User: The target is a GRAM domain-containing protein from Bacillota.

Target sequence: MSDTPENIHFNVAANLFRGVESVGGRLKISERSMVFHSHAINIQRGSTEIPIDQITSISKRNTLGIVPNGILVETRDGQEYKFVVWNRQKIIDFIDKRIVGRTQV

Starting nanobody, numbered sequentially along the chain: QVQLVESGGGLVQPGGSLRLSCAASGFTFDDHPMNWVRQPPGKGLEWVSGILVDSDSTTYADSVEGRFTIIRDNDKKMVYLQMTSLKTEDTAVYYCAKDTWYDDNSGAALEAAVSEGQGTQVTVSS

Structure prediction before any mutation:
Amino acid sequence: MSDTPENIHFNVAANLFRGVESVGGRLKISERSMVFHSHAINIQRGSTEIPIDQITSISKRNTLGIVPNGILVETRDGQEYKFVVWNRQKIIDFIDKRIVGRTQV
Amino acid sequence: QVQLVESGGGLVQPGGSLRLSCAASGFTFDDHPMNWVRQPPGKGLEWVSGILVDSDSTTYADSVEGRFTIIRDNDKKMVYLQMTSLKTEDTAVYYCAKDTWYDDNSGAALEAAVSEGQGTQVTVSS
Repeated sequence: MSDTPENIHFNVAANLFRGVESVGGRLKISERSMVFHSHAINIQRGSTEIPIDQITSISKRNTLGIVPNGILVETRDGQEYKFVVWNRQKIIDFIDKRIVGRTQV
Repeated sequence: QVQLVESGGGLVQPGGSLRLSCAASGFTFDDHPMNWVRQPPGKGLEWVSGILVDSDSTTYADSVEGRFTIIRDNDKKMVYLQMTSLKTEDTAVYYCAKDTWYDDNSGAALEAAVSEGQGTQVTVSS
């Protein structure tokens, strides 16, 4: 039994892009991690977990240059995660606070 | 062979209503967010509305919120834009666009958003 109850701050519909292909699902964000659960047909079950302590950058990307829905998440191992979500500023602010907090003097 | 065919535009008076349709083929429609964008006369493209794969996950530009409703039908591979309380500033060519992730330094994002000879004209004039 875990001592850390799931405290989900965000549970939103999202797409995760891999190149030109994407998979729809749910993005759940807690104090510890971002977890994307694919709800598509799952030729292989899709769950992607990004520990927040591994995130080095989160930034806005406008899809097609004009659609205000893209987030780029970069991690210490050089991986990139490309999400499409609505209302992205609250997510970015939440993650930025945790990234900035790690670099305090 | 990605094809997006817009229809339902026309001439309406201010305060009027129209419903735009977009028929999609040539890609896995159910896996892609869809958007409406428009190009007013003599201006660049502006984003109007978007819908994720989950049909309840919609959002709108401030200028159209409360007046326009985006709807998708994954079984029919269709996207709709229900427009009400139309204003003269809504006059534009309207395009349906599939979301695709590009690096901002390419030019391909603009080409993907605008298909030559496609779109549906909406004209709001008294």

All structures and binding effects discussed here are predictions, and none is a measurement.

What does D to S at position 99 of the binder do?

Advisor: The variant is about as likely to bind as the starting design, by the model. Binder D99, at the base of CDR3, rests against target T63 and hydrogen bonds to N69, whereas the shorter serine only grazes the target. Binder T100 gains a backbone hydrogen bond with target L64, which may compensate. The starting design remains the incumbent.

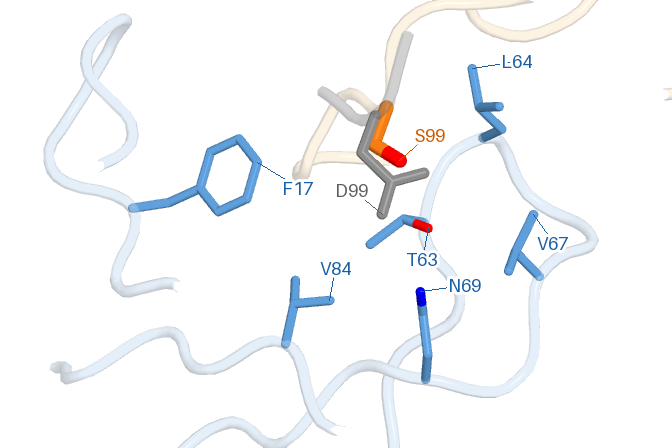
D to S at position 99, with the old side chain gray, the new one orange and target residues, including T63, L64 and N69, blue. Dashes in these pictures mark polar contacts in a single prediction; the text counts only contacts that most of the models share.

User: What about P to H at position 33 with A to F at position 109?

Advisor: The model finds this variant far less likely to bind. In the incumbent, P33 of CDR1 sits against target strand residues N15, F17 and V84, and binder A109 meets target L64. Both replacements are bulkier and may crowd the interface, but the variant cannot be placed reliably, so the cause is uncertain.

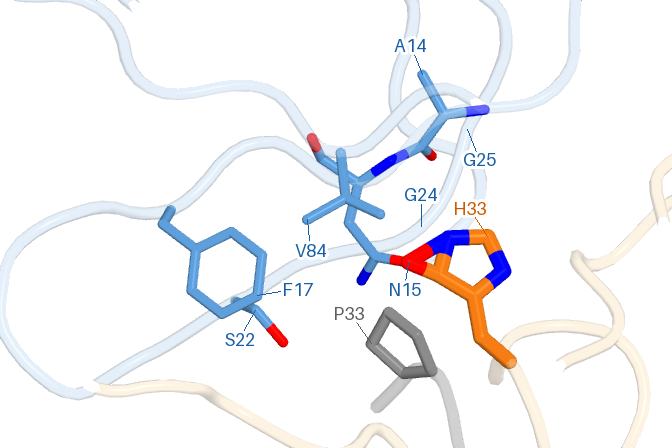
P to H at position 33, with target N15, F17 and V84.

User: And N to F at position 35?

Advisor: Binding becomes less likely, by the model. Binder N35 lies against V67 in a target loop. A phenyl ring might seem a good partner for valine, but no dependable binding arrangement emerges, so the contacts cannot explain the loss. N35 stays.

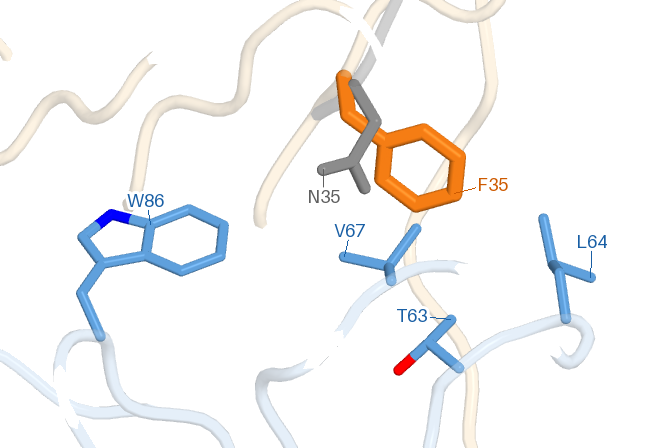
N to F at position 35, with target T63, L64, V67 and W86.

User: How does L to Y at position 52 fare with V to I at position 53?

Advisor: It is predicted to be far less likely to bind. Binder L52, in CDR2, makes nonpolar contact with target A13 and W86, while binder V53 only skims the surface. Larger side chains may not fit here, though the variant's placement is uncertain and neither mutation is isolated.

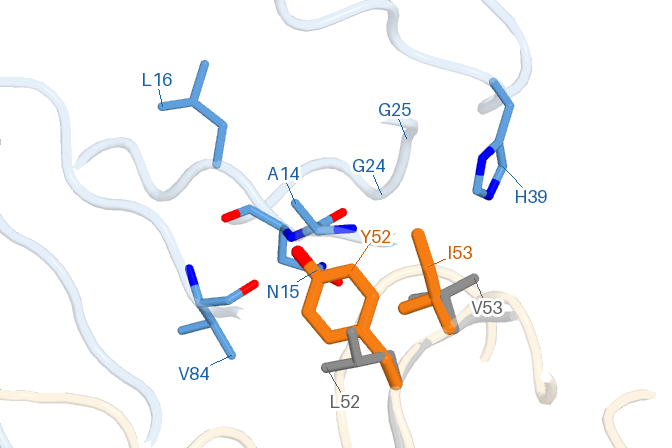
L to Y at position 52 and V to I at position 53, laid onto the incumbent's pose, with target A14, N15 and V84.

User: What comes of P to W at position 33 and D to K at position 99?

Advisor: This pair leaves the nanobody less likely to bind in the model, with no trustworthy pose. Tryptophan may be too large for the proline's place beside target F17, and a long, positive lysine is a poor mimic of the aspartate that bonds to target N69. Either could be responsible.

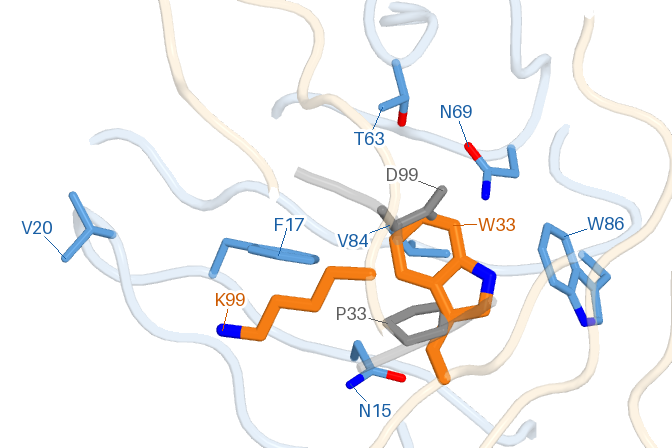
P to W at position 33 and D to K at position 99, with target F17, T63 and N69.

User: What happens with G to D at position 107?

Advisor: The variant is more likely to bind, by the model, and becomes the incumbent. Neither residue at this CDR3 position keeps a lasting contact with the target. Binder D103 now lies near the like-charged target E80, which hardly explains a gain. Replacing a flexible glycine might restrict the loop's shape, but that is conjecture.

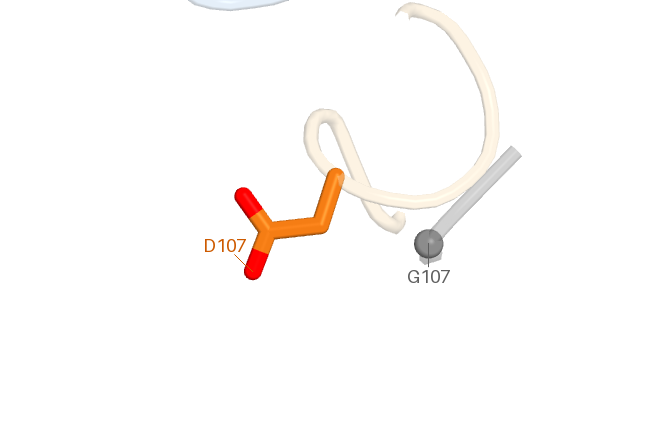
G to D at position 107, with no target residue near enough to draw.

User: How about L to F at position 52 with D to S at position 99?

Advisor: By the model, binding is far less likely, and the complex has no reliable arrangement. The incumbent's D99 hydrogen bonds to target T63 and N69, yet serine alone makes little difference in the starting design. Suspicion therefore leans toward the rigid phenyl ring replacing leucine beside target A13 and W86.

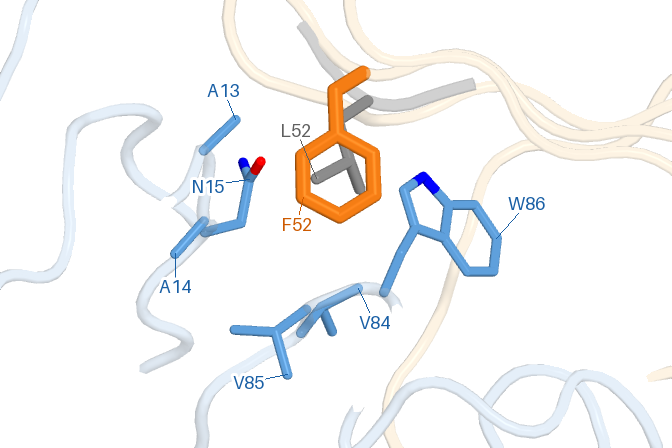
L to F at position 52, with target A13, V84 and W86.

User: And D to G at position 103 with S to L at position 106?

Advisor: That variant comes out less likely to bind in the model. Glycine removes the salt bridge from binder D103 to target K82, along with the possible repulsion from target E80. Binder L106 gains contact with target G65, but this apparently does not offset the costs, which may include a looser loop.

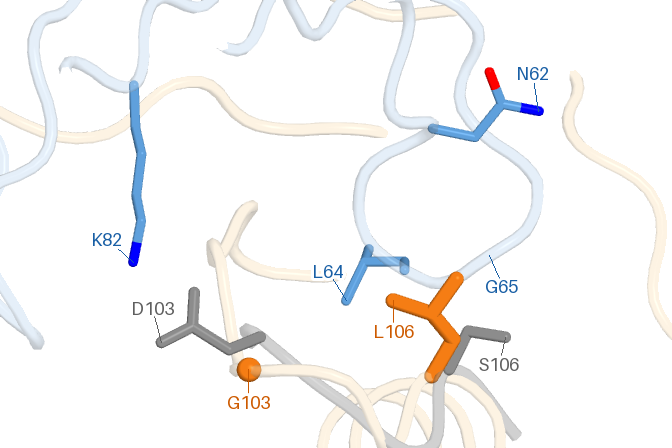
D to G at position 103 and S to L at position 106, with target L64, G65 and K82.

User: What do P to R at position 33 and L to V at position 52 do?

Advisor: They make predicted binding far less likely, and the model cannot settle on a pose. Arginine puts a long, charged chain where proline meets target N15 and F17, while valine may fall short of target A13 and W86. Their effects cannot be separated.

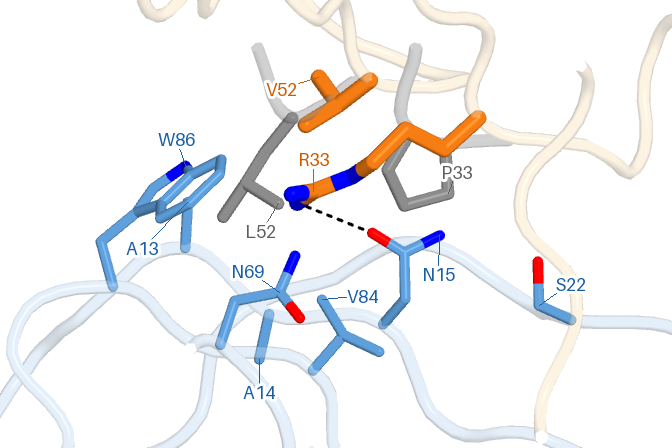
P to R at position 33 and L to V at position 52, with target A13, N15 and W86.

User: What about H to Y at position 32 with K to H at position 98?

Advisor: The model judges it less likely to bind, so neither mutation is kept. Binder Y32 lies against target F17 and S22, where histidine makes only glancing contact, and position 98 merely brushes target L64 either way. Elsewhere, binder D54 loses its salt bridge to target R26, binder D99 its hydrogen bond to target T63, and binder W101 its contact with target L72. These losses may outweigh the local gain.

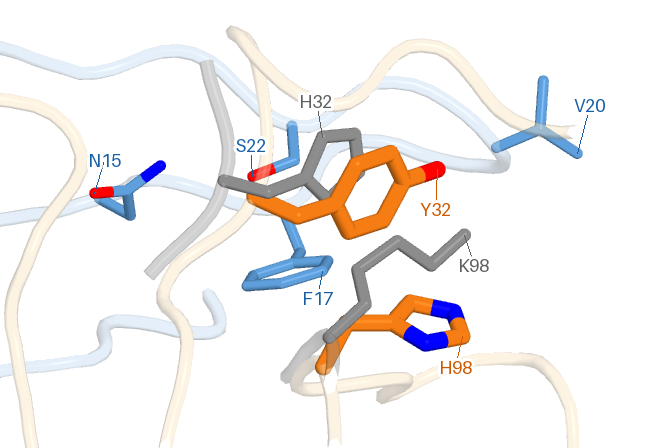
H to Y at position 32 and K to H at position 98, with target F17, V20 and S22.

User: How does N to Y at position 35 fare with D to E at position 103?

Advisor: It is less likely to bind than the incumbent, by the model. Binder Y35 reaches target T63 and hydrogen bonds to N69, but binder D99 loses its hydrogen bonds to both, suggesting competition for the same partners. Binder E103 keeps the negative charge yet loses the salt bridge to target K82, so length may matter too.

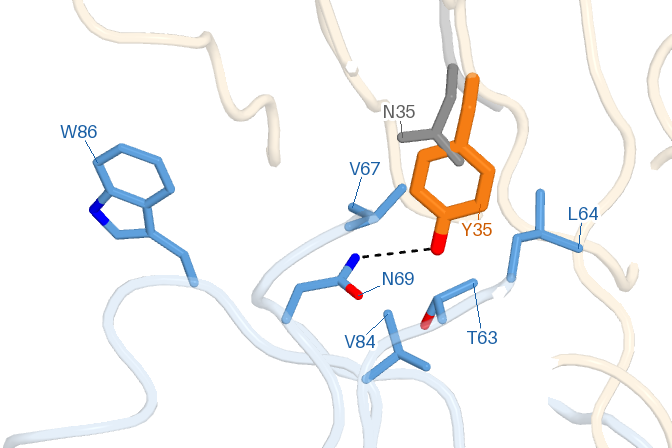
N to Y at position 35, with target T63, V67 and N69.

User: And H to Y at position 32 with S to D at position 55?

Advisor: Binding is more likely, by the model, and both mutations join the incumbent. Binder Y32 rests against target F17 and S22 and hydrogen bonds to the backbone of V20, a good use of a ring tipped with a hydroxyl. Position 55 has no persistent contact before or after, and binder V37 loses touch with target I66. The contrast with the earlier tyrosine variant suggests that the accompanying mutation matters, so tyrosine cannot take sole credit.

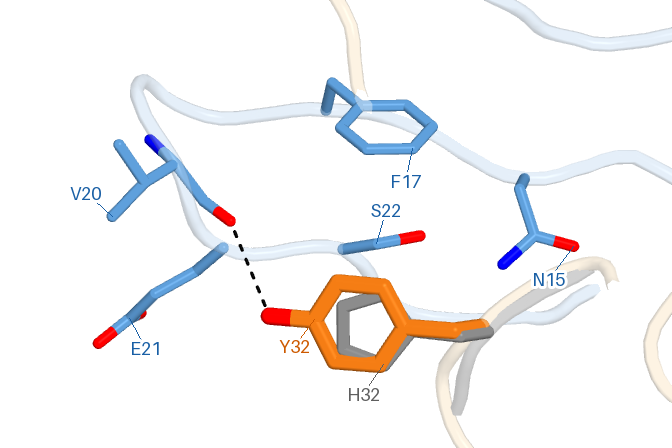
H to Y at position 32, with target F17, V20 and S22.

User: What comes of L to V at position 52 and V to Q at position 53?

Advisor: The result is less likely to bind, according to the model. Binder V52 meets target A14 and V85 instead of A13 and W86, and binder Q53 adds hydrogen bonds to target A14 and N15. However, binder W47 and S57 also lose their hold on target W86. New polar contacts seem a poor trade for enclosing that large aromatic residue.

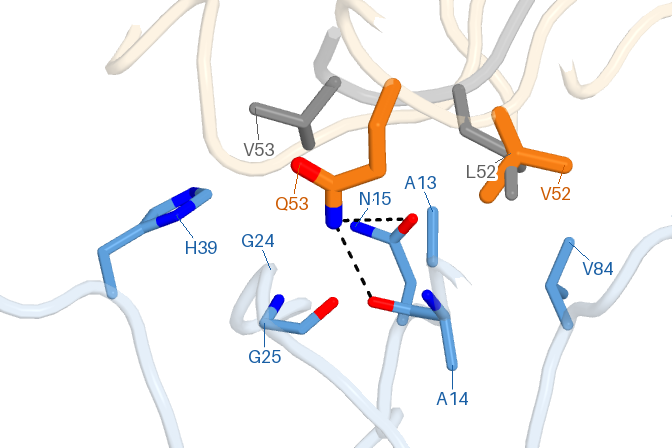
L to V at position 52 and V to Q at position 53, with target A13, A14 and N15.

User: What about D to G at position 31 with Y to S at position 32?

Advisor: The model makes this one far less likely to bind. Binder G31 keeps the hydrogen bonds to target N15 and S22, since they use its backbone. Binder S32 loses the tyrosine's contacts, and binder W101 slips off target T63 and V84. The missing ring is a plausible cause, though glycine's flexibility may contribute.

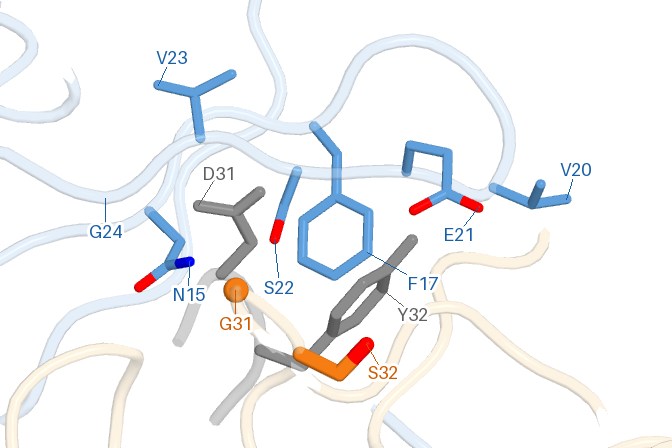
D to G at position 31 and Y to S at position 32, with target N15, F17, V20 and S22.

User: What does N to Y at position 105 do?

Advisor: The predicted likelihood of binding is essentially unchanged, and the incumbent stays. Binder N105 only grazes target G65, while tyrosine lies against both L64 and G65. Extra contact on this part of the target loop appears to add little.

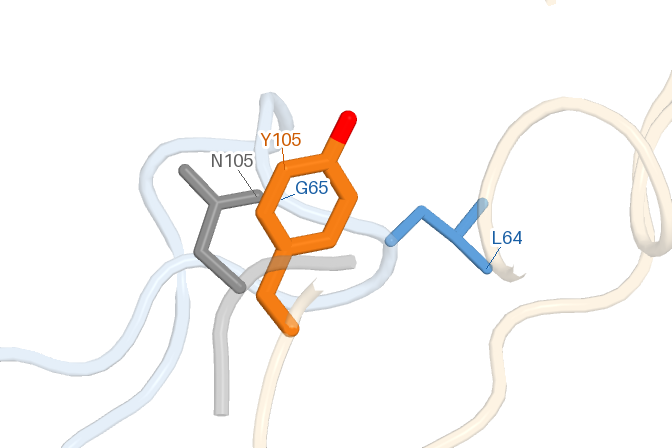
N to Y at position 105, with target L64 and G65.

User: How about T to A at position 100 with W to F at position 101?

Advisor: This variant is about as likely to bind, by the model, and is not carried forward. Binder W101 nestles among target F17, R61, T63, G70, I71, L72, K82 and V84. Phenylalanine no longer reaches L72 and V84 but keeps the rest, and binder A100 gains a backbone hydrogen bond with target L64. A smaller aromatic ring seems adequate, at least in this pairing.

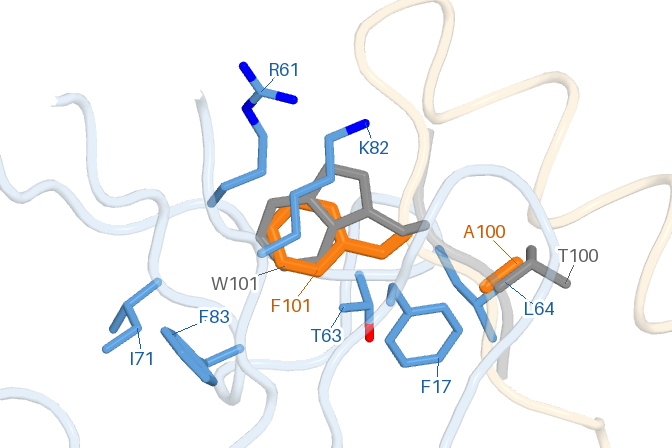
T to A at position 100 and W to F at position 101, with target F17, R61, L64 and K82.

User: And N to P at position 35 with W to P at position 101?

Advisor: Together they make binding less likely in the model. Binder P35 still meets target V67. Binder P101 touches target F17 and V20 and makes a backbone hydrogen bond to R61, but gives up most of the tryptophan's pocket. The salt bridge from binder D103 to target K82 also disappears, and either proline could distort the backbone.

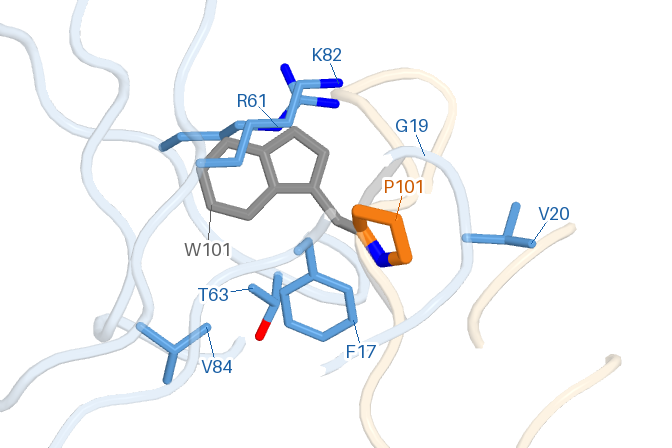
W to P at position 101, with target F17, V20, R61 and K82.

User: What happens with Y to D at position 102 and S to T at position 106?

Advisor: By the model, the variant is more likely to bind, and it becomes the incumbent. The contacts do not explain why. Binder Y102's backbone hydrogen bond to target R61 is lost, as is binder A113's contact with target L64, and neither new residue touches the target consistently.

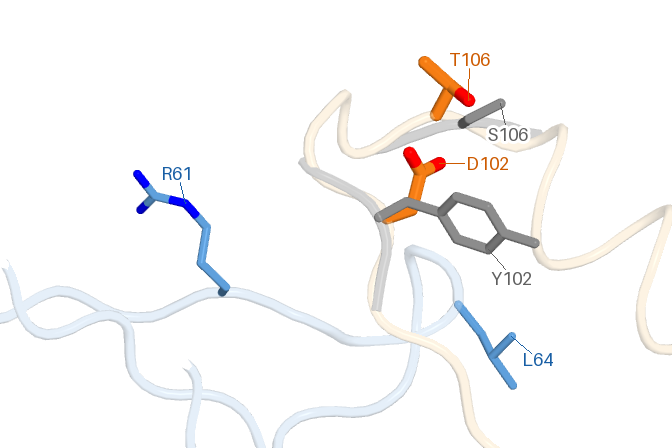
Y to D at position 102 and S to T at position 106, with target R61 and L64.

User: Which design is best overall?

Advisor: This incumbent is, and the model finds it far more likely to bind than the starting design, with moderate confidence in its interface. It carries H to Y at position 32, S to D at position 55, Y to D at position 102, S to T at position 106 and G to D at position 107.

Final sequence: QVQLVESGGGLVQPGGSLRLSCAASGFTFDDYPMNWVRQPPGKGLEWVSGILVDDDSTTYADSVEGRFTIIRDNDKKMVYLQMTSLKTEDTAVYYCAKDTWDDDNTDAALEAAVSEGQGTQVTVSS

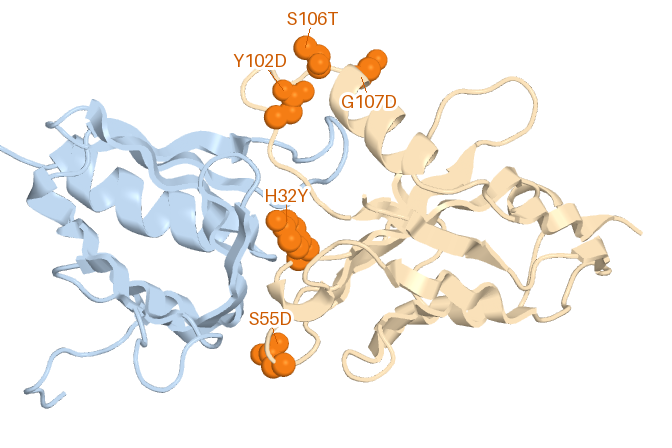
The whole final complex, with the target pale blue, the binder pale orange and side chains that differ from the start as orange spheres.

User: What does this target want from a binder?

Advisor: The predictions favor aromatic side chains around target F17: tyrosine at binder position 32 and tryptophan, or perhaps phenylalanine, at 101, with a compact proline at 33. They also favor keeping target W86 surrounded by binder W47, L52 and T59, with a hydrogen bond from the backbone of binder S57. Binder W47 additionally covers the nonpolar target loop residues I66, V67 and P68.

Aspartates supply much of the polar contact. Binder D99 hydrogen bonds to target T63 and N69, although serine is tolerated in the starting design. Binder D103 pairs with target K82, and in the final complex binder D54 and D55 both pair with target R26. Binder positions 31 and 100 bond through their backbones, while aspartate is favored over glycine at 107 without any lasting contact.

The predictions argue against aromatic rings at binder position 35, bulky residues at 33, replacing L52 or D103, and removing the ring at 32 or 101. Most of those warnings come from paired mutations, so individual blame is tentative. Added contacts alone are a poor guide, especially when they come at the expense of those around target F17 and W86.